# Nanobody variants against the CRISPR protein Csm2

The target is CRISPR system Cms protein Csm2 from Pseudomonadota.

Target sequence: MANHIPGRGTSAPRPNSSNPGYRSSDERARRDDEPNIDTSRIRFGDQIAPTLYSDVAEAAARSIADTSMRDANKATQLRRFYDELVMLQGKVGNSEDRFHAQAPYIQMLKAKVAYAMGRKKVDANFDRLLRHIVDQATDHRSLAQAKLFMEAFMAFYKVHRPQD

Starting nanobody (VHH), numbered sequentially along the chain: EVQLVESGGGLVQPGGSLTLSCAASGSTSSINFTAWYRQAPGKKRELVAGIFSNGVAFYMDSVKGRFTISRDNAKNSVYLQMNSLRAEDTAVYYCAATTREMASSEEDFQYWGQGTLVTVSS

Predicted complex (target, then binder):
Amino acid sequence: MANHIPGRGTSAPRPNSSNPGYRSSDERARRDDEPNIDTSRIRFGDQIAPTLYSDVAEAAARSIADTSMRDANKATQLRRFYDELVMLQGKVGNSEDRFHAQAPYIQMLKAKVAYAMGRKKVDANFDRLLRHIVDQATDHRSLAQAKLFMEAFMAFYKVHRPQD
Amino acid sequence: EVQLVESGGGLVQPGGSLTLSCAASGSTSSINFTAWYRQAPGKKRELVAGIFSNGVAFYMDSVKGRFTISRDNAKNSVYLQMNSLRAEDTAVYYCAATTREMASSEEDFQYWGQGTLVTVSS
């Protein structure tokens, strides 16, 4: 057993990473905190892609299921955000006045996901995904699209992380 | 049971500063989220800012960059530092708290203070 890697930052459990392929603890921390999910295909509004609730939602689900934080992004944790979105959409319905009344609580989802991330319940990719979805939900119609997207996402999530 | 008491309101000139305090007593360890609401004369009460038990904070756009919410767990207190005050910040400010991890409306807040008046006028 060779523990010869110096303690500059936290050493990884793979002690032979000090040469080609080595990543410092600072580099690994930045990588773990930097989301890489591609949200560019997730767009709500007047013209939505025919595959928004299929291929696009599944690609997002695969990206979130593929986390280096194996205790993060459990389906039960992500479902809490979906359930909240369903409740908010239900309060809004087809009324733009009710959308504006609920807008602070829709925006608060961004704080709630930051809270969950600080407790290591979700990762940076889910934080980016949820923030993007909330930022796209700008009226009662796009809020309904956000709810449908998350519904499709959660259905595909069980396929890509069935052991949750 | 939890009781919330606000303090720190008063009269201040535009551009001035005030710090509001919300002291919690009782079974405070169960509180997950504390928020400040405000109600201006003739207006509906509106969310201003909130803070989770782990320090994650949330601000409405109208106060972002001017207000800072913070907590001191040892004193069971939440503070609202209000800087660069404007006439439209004039309101009764209410502290509210919930034991729920998620709050989606005023009805989700179980505990409310009686309010403290902030007046911004020249």
């Amino acid at each position: 057993m060779a523990n010869h890697i110096p303690g500059r930052g936290t050493s990884a459990p793979r002690p032979n990473s000090s040469n080609p392929g080595y990543r410092s603890s600072d580099e690994r921390a930045r990588r773990d905190d930097e989301p890489n999910i591609d949200t560019s295909r997730i767009r709500f509004g007047d013209q939505i892609a025919p595959t928004l609730y299929s291929d696009v939602a599944e690609a997002a689900a695969r990206s979130i299921a593929d986390t280096s934080m194996r205790d993060a992004n459990k389906a039960t944790q992500l479902r809490r955000f979906y359930d909240e979105l369903v409740m908010l959409q239900g309060k809004v319905g087809n009324s733009e006045d009710r959308f504006h009344a609920q807008a602070p609580y829709i925006q608060m989802l961004k704080a709630k996901v930051a809270y969950a991330m600080g407790r290591k319940k979700v990762d940076a990719n889910f934080d980016r995904l949820l923030r993007h979805i909330v930022d796209q939900a700008t009226d009662h119609r796009s809020l309904a699209q956000a709810k449908l997207f998350m519904e499709a996402f959660m259905a595909f999530y069980k396929v890509h992380r069935p052991q949750d | 049971e939890v009781q919330l008491v606000e303090s720190g309101g008063g009269l201040v000139q535009p551009g001035g500063s005030l710090t509001l305090s919300c002291a919690a007593s009782g079974s405070t360890s169960s509180i997950n989220f504390t928020a400040w609401y405000r109600q201006a004369p003739g207006k509906k009460r509106e969310l201003v800012a909130g803070i989770f038990s782990n320090g994650v904070a949330f601000y409405m756009d109208s106060v972002k960059g001017r207000f800072t919410i913070s907590r001191d767990n040892a004193k069971n207190s939440v503070y609202l530092q209000m800087n660069s005050l404007r006439a439209e910040d004039t309101a009764v400010y209410y502290c509210a708290a919930t034991t729920r991890e998620m709050a989606s409306s005023e009805e989700d807040f179980q505990y409310w203070g009686q309010g403290t008046l902030v007046t911004v006028s020249s």

All structures and changes in binding described here are computed predictions, not measurements.

## The CDR3 serines and the CDR2 loop

The first variant carries S104W in the binder's CDR3, where Ser104 lightly brushes target residues including Glu84, Met87, Tyr105 and Lys112. Relative to the starting design, the mutation is predicted to destabilize the complex strongly. The variant cannot be placed reliably on the target, so its contacts are unknown, but an indole ring is probably too large for the space around the serine. The starting design remains the incumbent, the best design so far and the basis for the next variant.

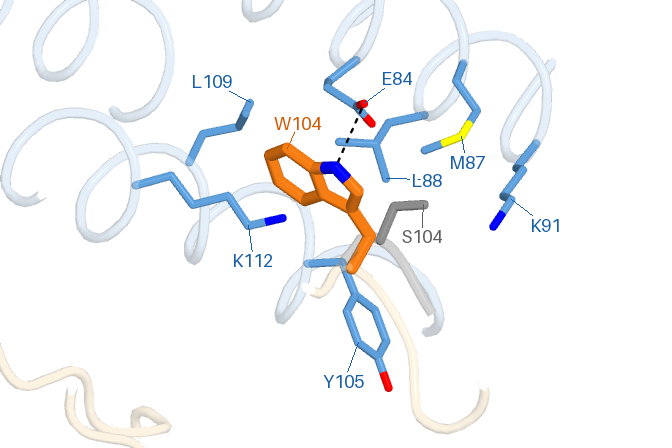
Close-up of S104W, with the old side chain in gray, the new one in orange and target residues, including Glu84, Met87, Tyr105 and Lys112, in blue. The close-ups each come from a single predicted structure, whose polar contacts are dashed; a bond that most other predictions lack is treated as absent in the text.

In CDR2, F52S replaces a phenylalanine that rests against target Ala111, Lys112 and Tyr115. A large destabilization is predicted, and no dependable binding geometry emerges. Serine is small and polar, so it presumably cannot cover the helical surface that the phenyl ring shields from water.

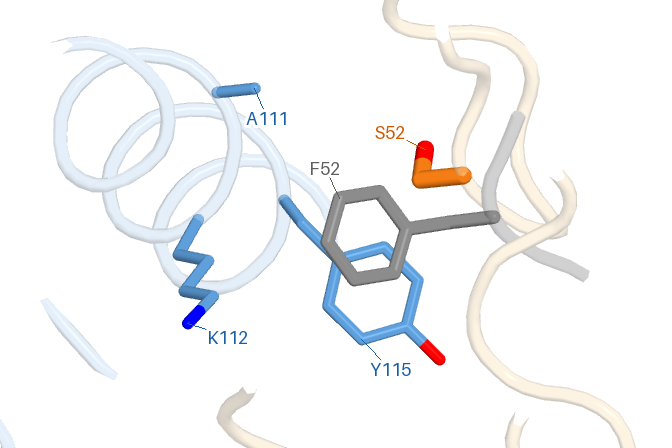
The F52S site with target Ala111, Lys112 and Tyr115.

S105V alters a CDR3 serine that only grazes target Lys91 and Tyr105. This variant is predicted to destabilize the complex, and its position on the target is uncertain. The serine's sparse contacts do not explain the loss, although a branched, nonpolar side chain might suit the loop poorly.

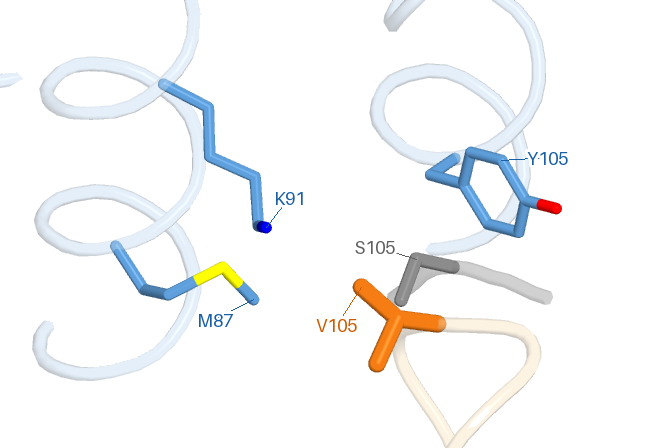
S105V shown beside target Met87, Lys91 and Tyr105.

Binder Ala57, in CDR2, has no persistent contact with the target, and A57T gives it a hydroxyl and a branched side chain. The mutation is predicted to stabilize the complex, making this variant the incumbent. Thr57 itself just reaches target Ala111, while the neighboring binder Val56 gains packing against that residue. The benefit may be indirect, since threonine favors extended backbones and could help position this stretch of CDR2.

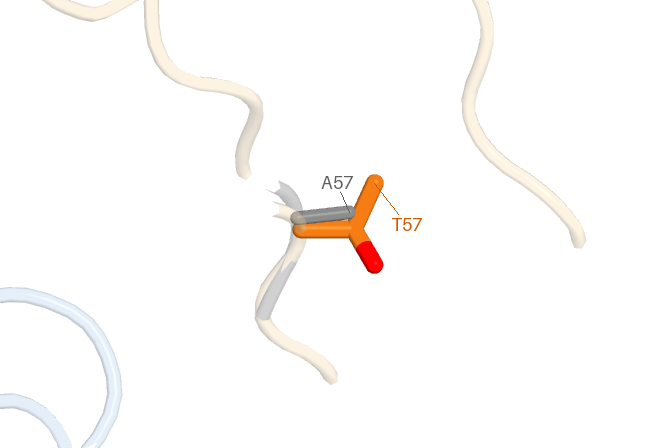
Close-up of A57T, with no target residue near enough to be drawn.

On the Thr57 background, N54Y replaces a CDR2 asparagine that lies against target Tyr115. The complex is predicted to be much less stable, and the variant has no well-defined placement. Aromatic rings can stack favorably, but this part of the loop may lack room for a ring beside the target tyrosine.

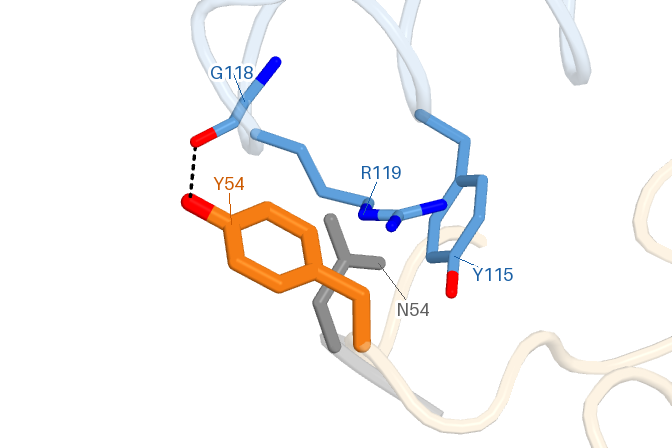
N54Y with target Tyr115, Gly118 and Arg119.

S104V returns to binder Ser104, which in the incumbent sits against target Glu84 and hydrogen bonds to it. Valine is predicted to destabilize the complex severely, leaving no trustworthy model of the new contacts. Valine and tryptophan differ greatly in size, yet both are bulkier than serine and lack its hydroxyl, which suggests that the site needs a small, polar residue.

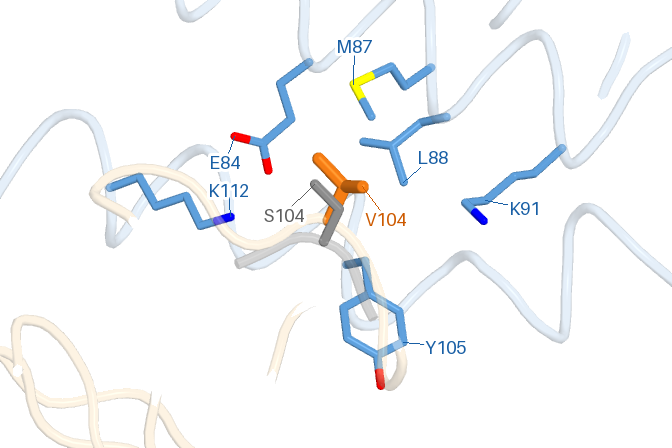
S104V among target Glu84, Met87, Leu88, Lys91, Tyr105 and Lys112.

## CDR3 near target Lys112 and Arg80

A103P places proline at a CDR3 position where the alanine backbone hydrogen bonds to target Lys112. The prediction is a more stable complex, and the variant becomes the incumbent, now A57T/A103P. Pro103 keeps the backbone hydrogen bond, although binder framework residue Met60 loses its contact with target Pro104. Proline restricts backbone rotation while leaving its carbonyl free to accept a hydrogen bond, so it may hold the loop in a shape suited to the lysine.

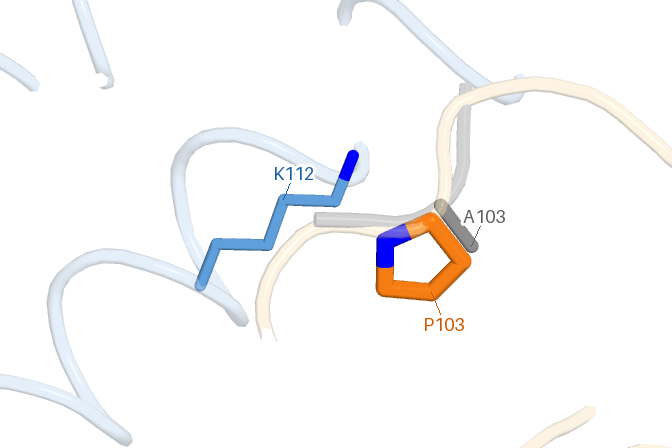
The A103P site and target Lys112.

The adjacent binder Met102 nestles against target Arg80, Phe81, Glu84 and Lys112, and M102D exchanges it for a short acid. This mutation is predicted to destabilize the complex. Asp102 makes a backbone hydrogen bond to Lys112, but the methionine's packing is gone and the carboxylate lies near Glu84. Lost packing and repulsion between the acids probably outweigh any attraction to the nearby basic residues.

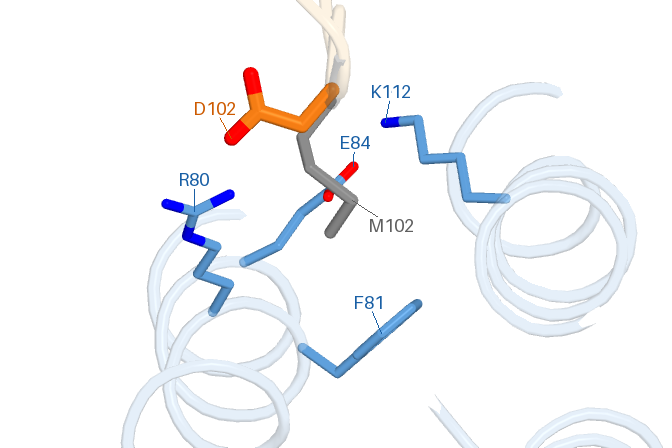
M102D with target Arg80, Phe81, Glu84 and Lys112.

E101Y changes a CDR3 glutamate that forms salt bridges with target Arg80 and Arg119 and also touches Tyr115. Predicted stability falls sharply. Tyr101 lies against Arg80 and Tyr115, but a neutral ring cannot replace the salt bridges. Charge pairing therefore appears to matter more here than covering the surface.

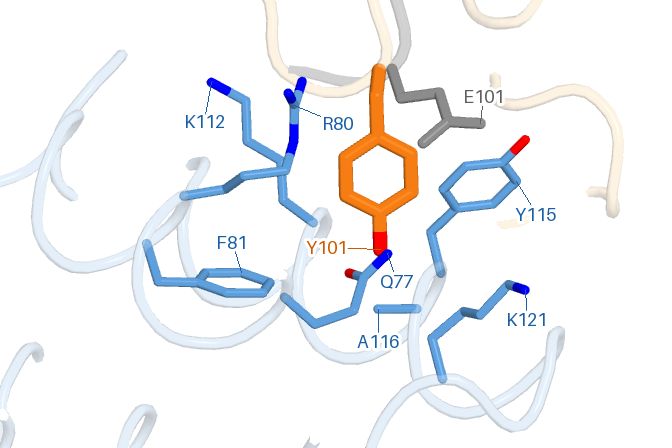
E101Y amid target residues including Arg80, Phe81, Lys112 and Tyr115.

## The target helix from Pro104 to Tyr115

In the incumbent, CDR2 residue Asn54 both contacts target Tyr115 and hydrogen bonds to its backbone. Replacing it through N54F is predicted to destabilize the complex greatly, and the bound arrangement is unresolved. Phenylalanine cannot make that hydrogen bond. Because tyrosine fares similarly, the likely requirement is a compact polar group, for which a bulky ring is a poor substitute with or without a hydroxyl.

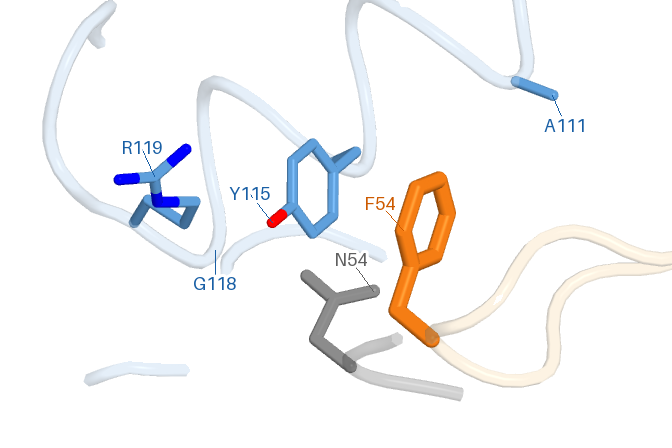
N54F beside target Ala111, Tyr115, Gly118 and Arg119.

V56I adds a carbon to a CDR2 valine that fits against target Ala111, Ala114 and Tyr115. The variant is predicted to form a less stable complex than the incumbent. Ile56 still meets the alanines but no longer packs against Tyr115. Alanines let a partner come close to the helix, and the longer side chain may disturb that close fit.

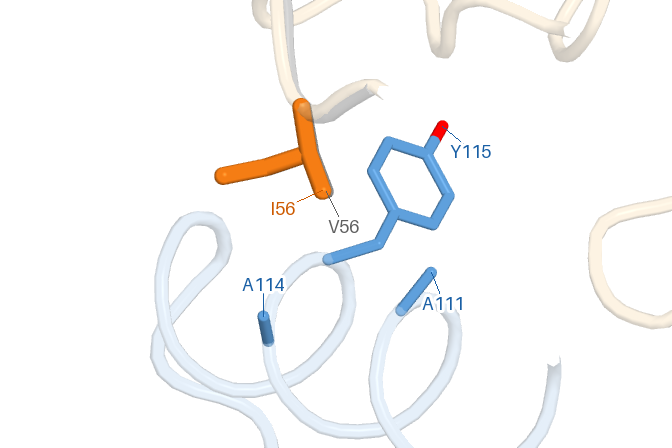
V56I with target Ala111, Ala114 and Tyr115.

In CDR1, F33Y adds a hydroxyl to a ring that leans on target Met108. Destabilization is predicted. Tyr33 retains the Met108 contact, so the contacts alone do not account for the result. One possibility is the cost of placing a polar group in nonpolar surroundings without a hydrogen-bond partner.

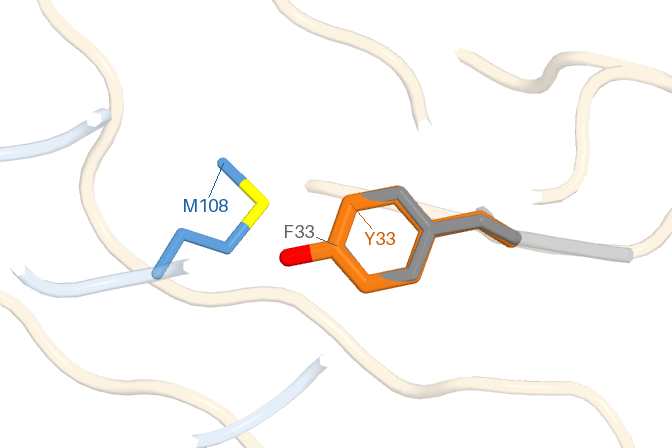
The F33Y site and target Met108.

E106R reverses the charge of a CDR3 glutamate that has only marginal contact with target Tyr105 in the incumbent. The reversal is predicted to destabilize the complex. Arg106 touches Tyr105 just as lightly, leaving no clear explanation in the contacts. Longer-range repulsion may contribute, given the lysines and arginines on this face of the target.

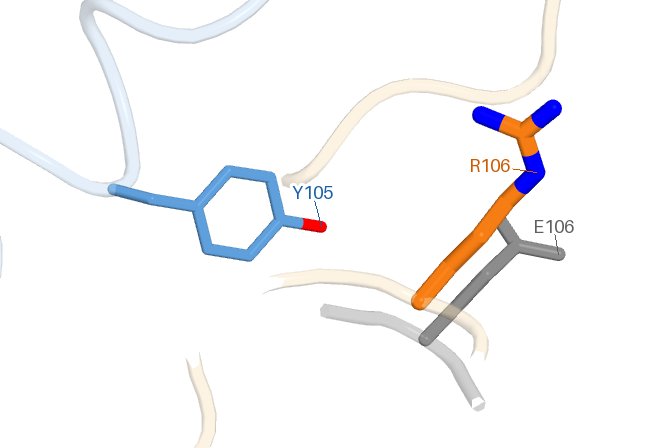
E106R shown with target Tyr105.

Binder Phe58 in CDR2 covers target Pro104, Gln107 and Met108, and F58W enlarges its ring system. The modelled complex loses stability. Trp58 contacts Pro104, Met108 and Ala111 but gives up Gln107. The indole seems to sit differently along the helix, shifting the packing without improving the fit.

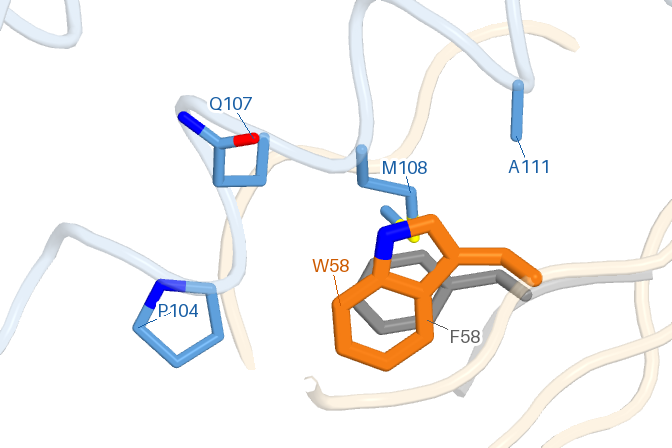
F58W against target Pro104, Gln107, Met108 and Ala111.

N32V puts a nonpolar side chain in place of a CDR1 asparagine that hydrogen bonds to target Tyr115. It is predicted to stabilize the complex and joins A57T/A103P in the incumbent. Val32 now packs against Tyr115, and binder Met60 regains contact with target Pro104, while binder Ser53 loses its own hydrogen bond to Tyr115. Nonpolar contact with this side of the tyrosine may be worth more than hydrogen bonds that compete with water, though the restored framework contact could also contribute.

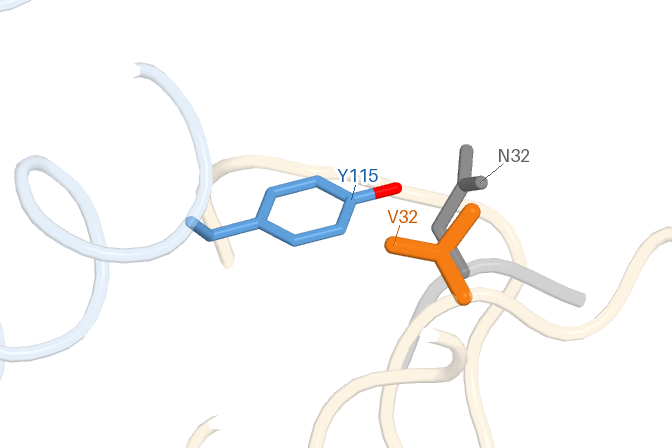
The N32V site and target Tyr115.

## CDR3 beside target Glu84

M102E introduces glutamate where the binder's methionine still contacts target Arg80, Phe81, Glu84 and Lys112. Compared with the incumbent, it is predicted to destabilize the complex strongly. Glu102 keeps packing only against Arg80 and brings its charge close to Glu84, and binder Met60 again parts from target Pro104. Glutamate is about as long as methionine, so the losses with both acids point to charge and reduced nonpolar contact more than to insufficient reach.

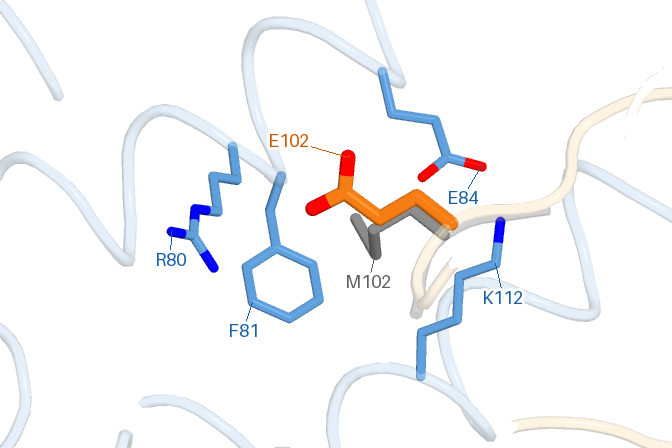
M102E with target Arg80, Phe81, Glu84 and Lys112.

## The interface as a whole

The best design of the series carries N32V/A57T/A103P. It is predicted to form a far more stable complex than the starting nanobody, and its interface is modelled with moderate confidence.

Final sequence: EVQLVESGGGLVQPGGSLTLSCAASGSTSSIVFTAWYRQAPGKKRELVAGIFSNGVTFYMDSVKGRFTISRDNAKNSVYLQMNSLRAEDTAVYYCAATTREMPSSEEDFQYWGQGTLVTVSS

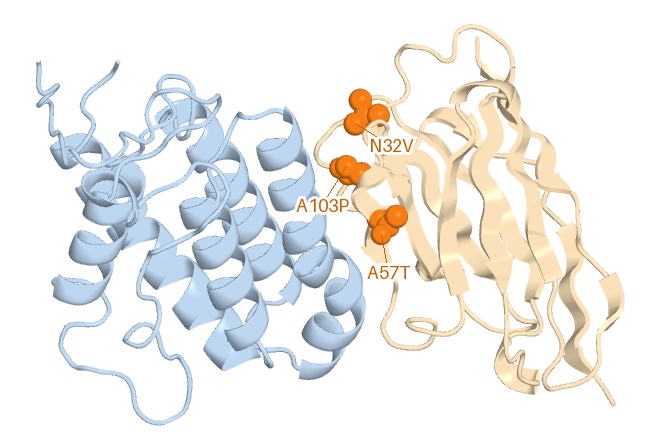
The whole final complex, with the target in pale blue, the binder in pale orange and side chains that differ from the start as orange spheres.

The predictions favor closely fitted nonpolar side chains along the target's helical surface. Binder Phe33 and Phe58 meet target Met108, Phe52 and Val56 meet the patch around target Ala111, and Val32 rests on target Tyr115. Threonine is preferred to alanine at binder position 57, perhaps as support for this packing. In the framework, Tyr37 hydrogen bonds to target Tyr105, while Leu47 and Met60 contact target Met108 and Pro104, respectively, although no variant tests these positions.

In CDR3, the predictions favor an acid at position 101 to pair with target Arg80 and Arg119, an uncharged methionine at 102, proline at 103 with its backbone bonded to target Lys112, and a small polar residue at 104. They disfavor valine at 105 and arginine at 106, as well as larger side chains at binder positions 56 and 58 or an added hydroxyl at 33. The changes most to avoid, judging by predicted stability, are removing the ring at 52, placing a ring at 54, giving up the salt bridges at 101, enlarging Ser104, and putting an acid, especially glutamate, at 102 beside target Glu84.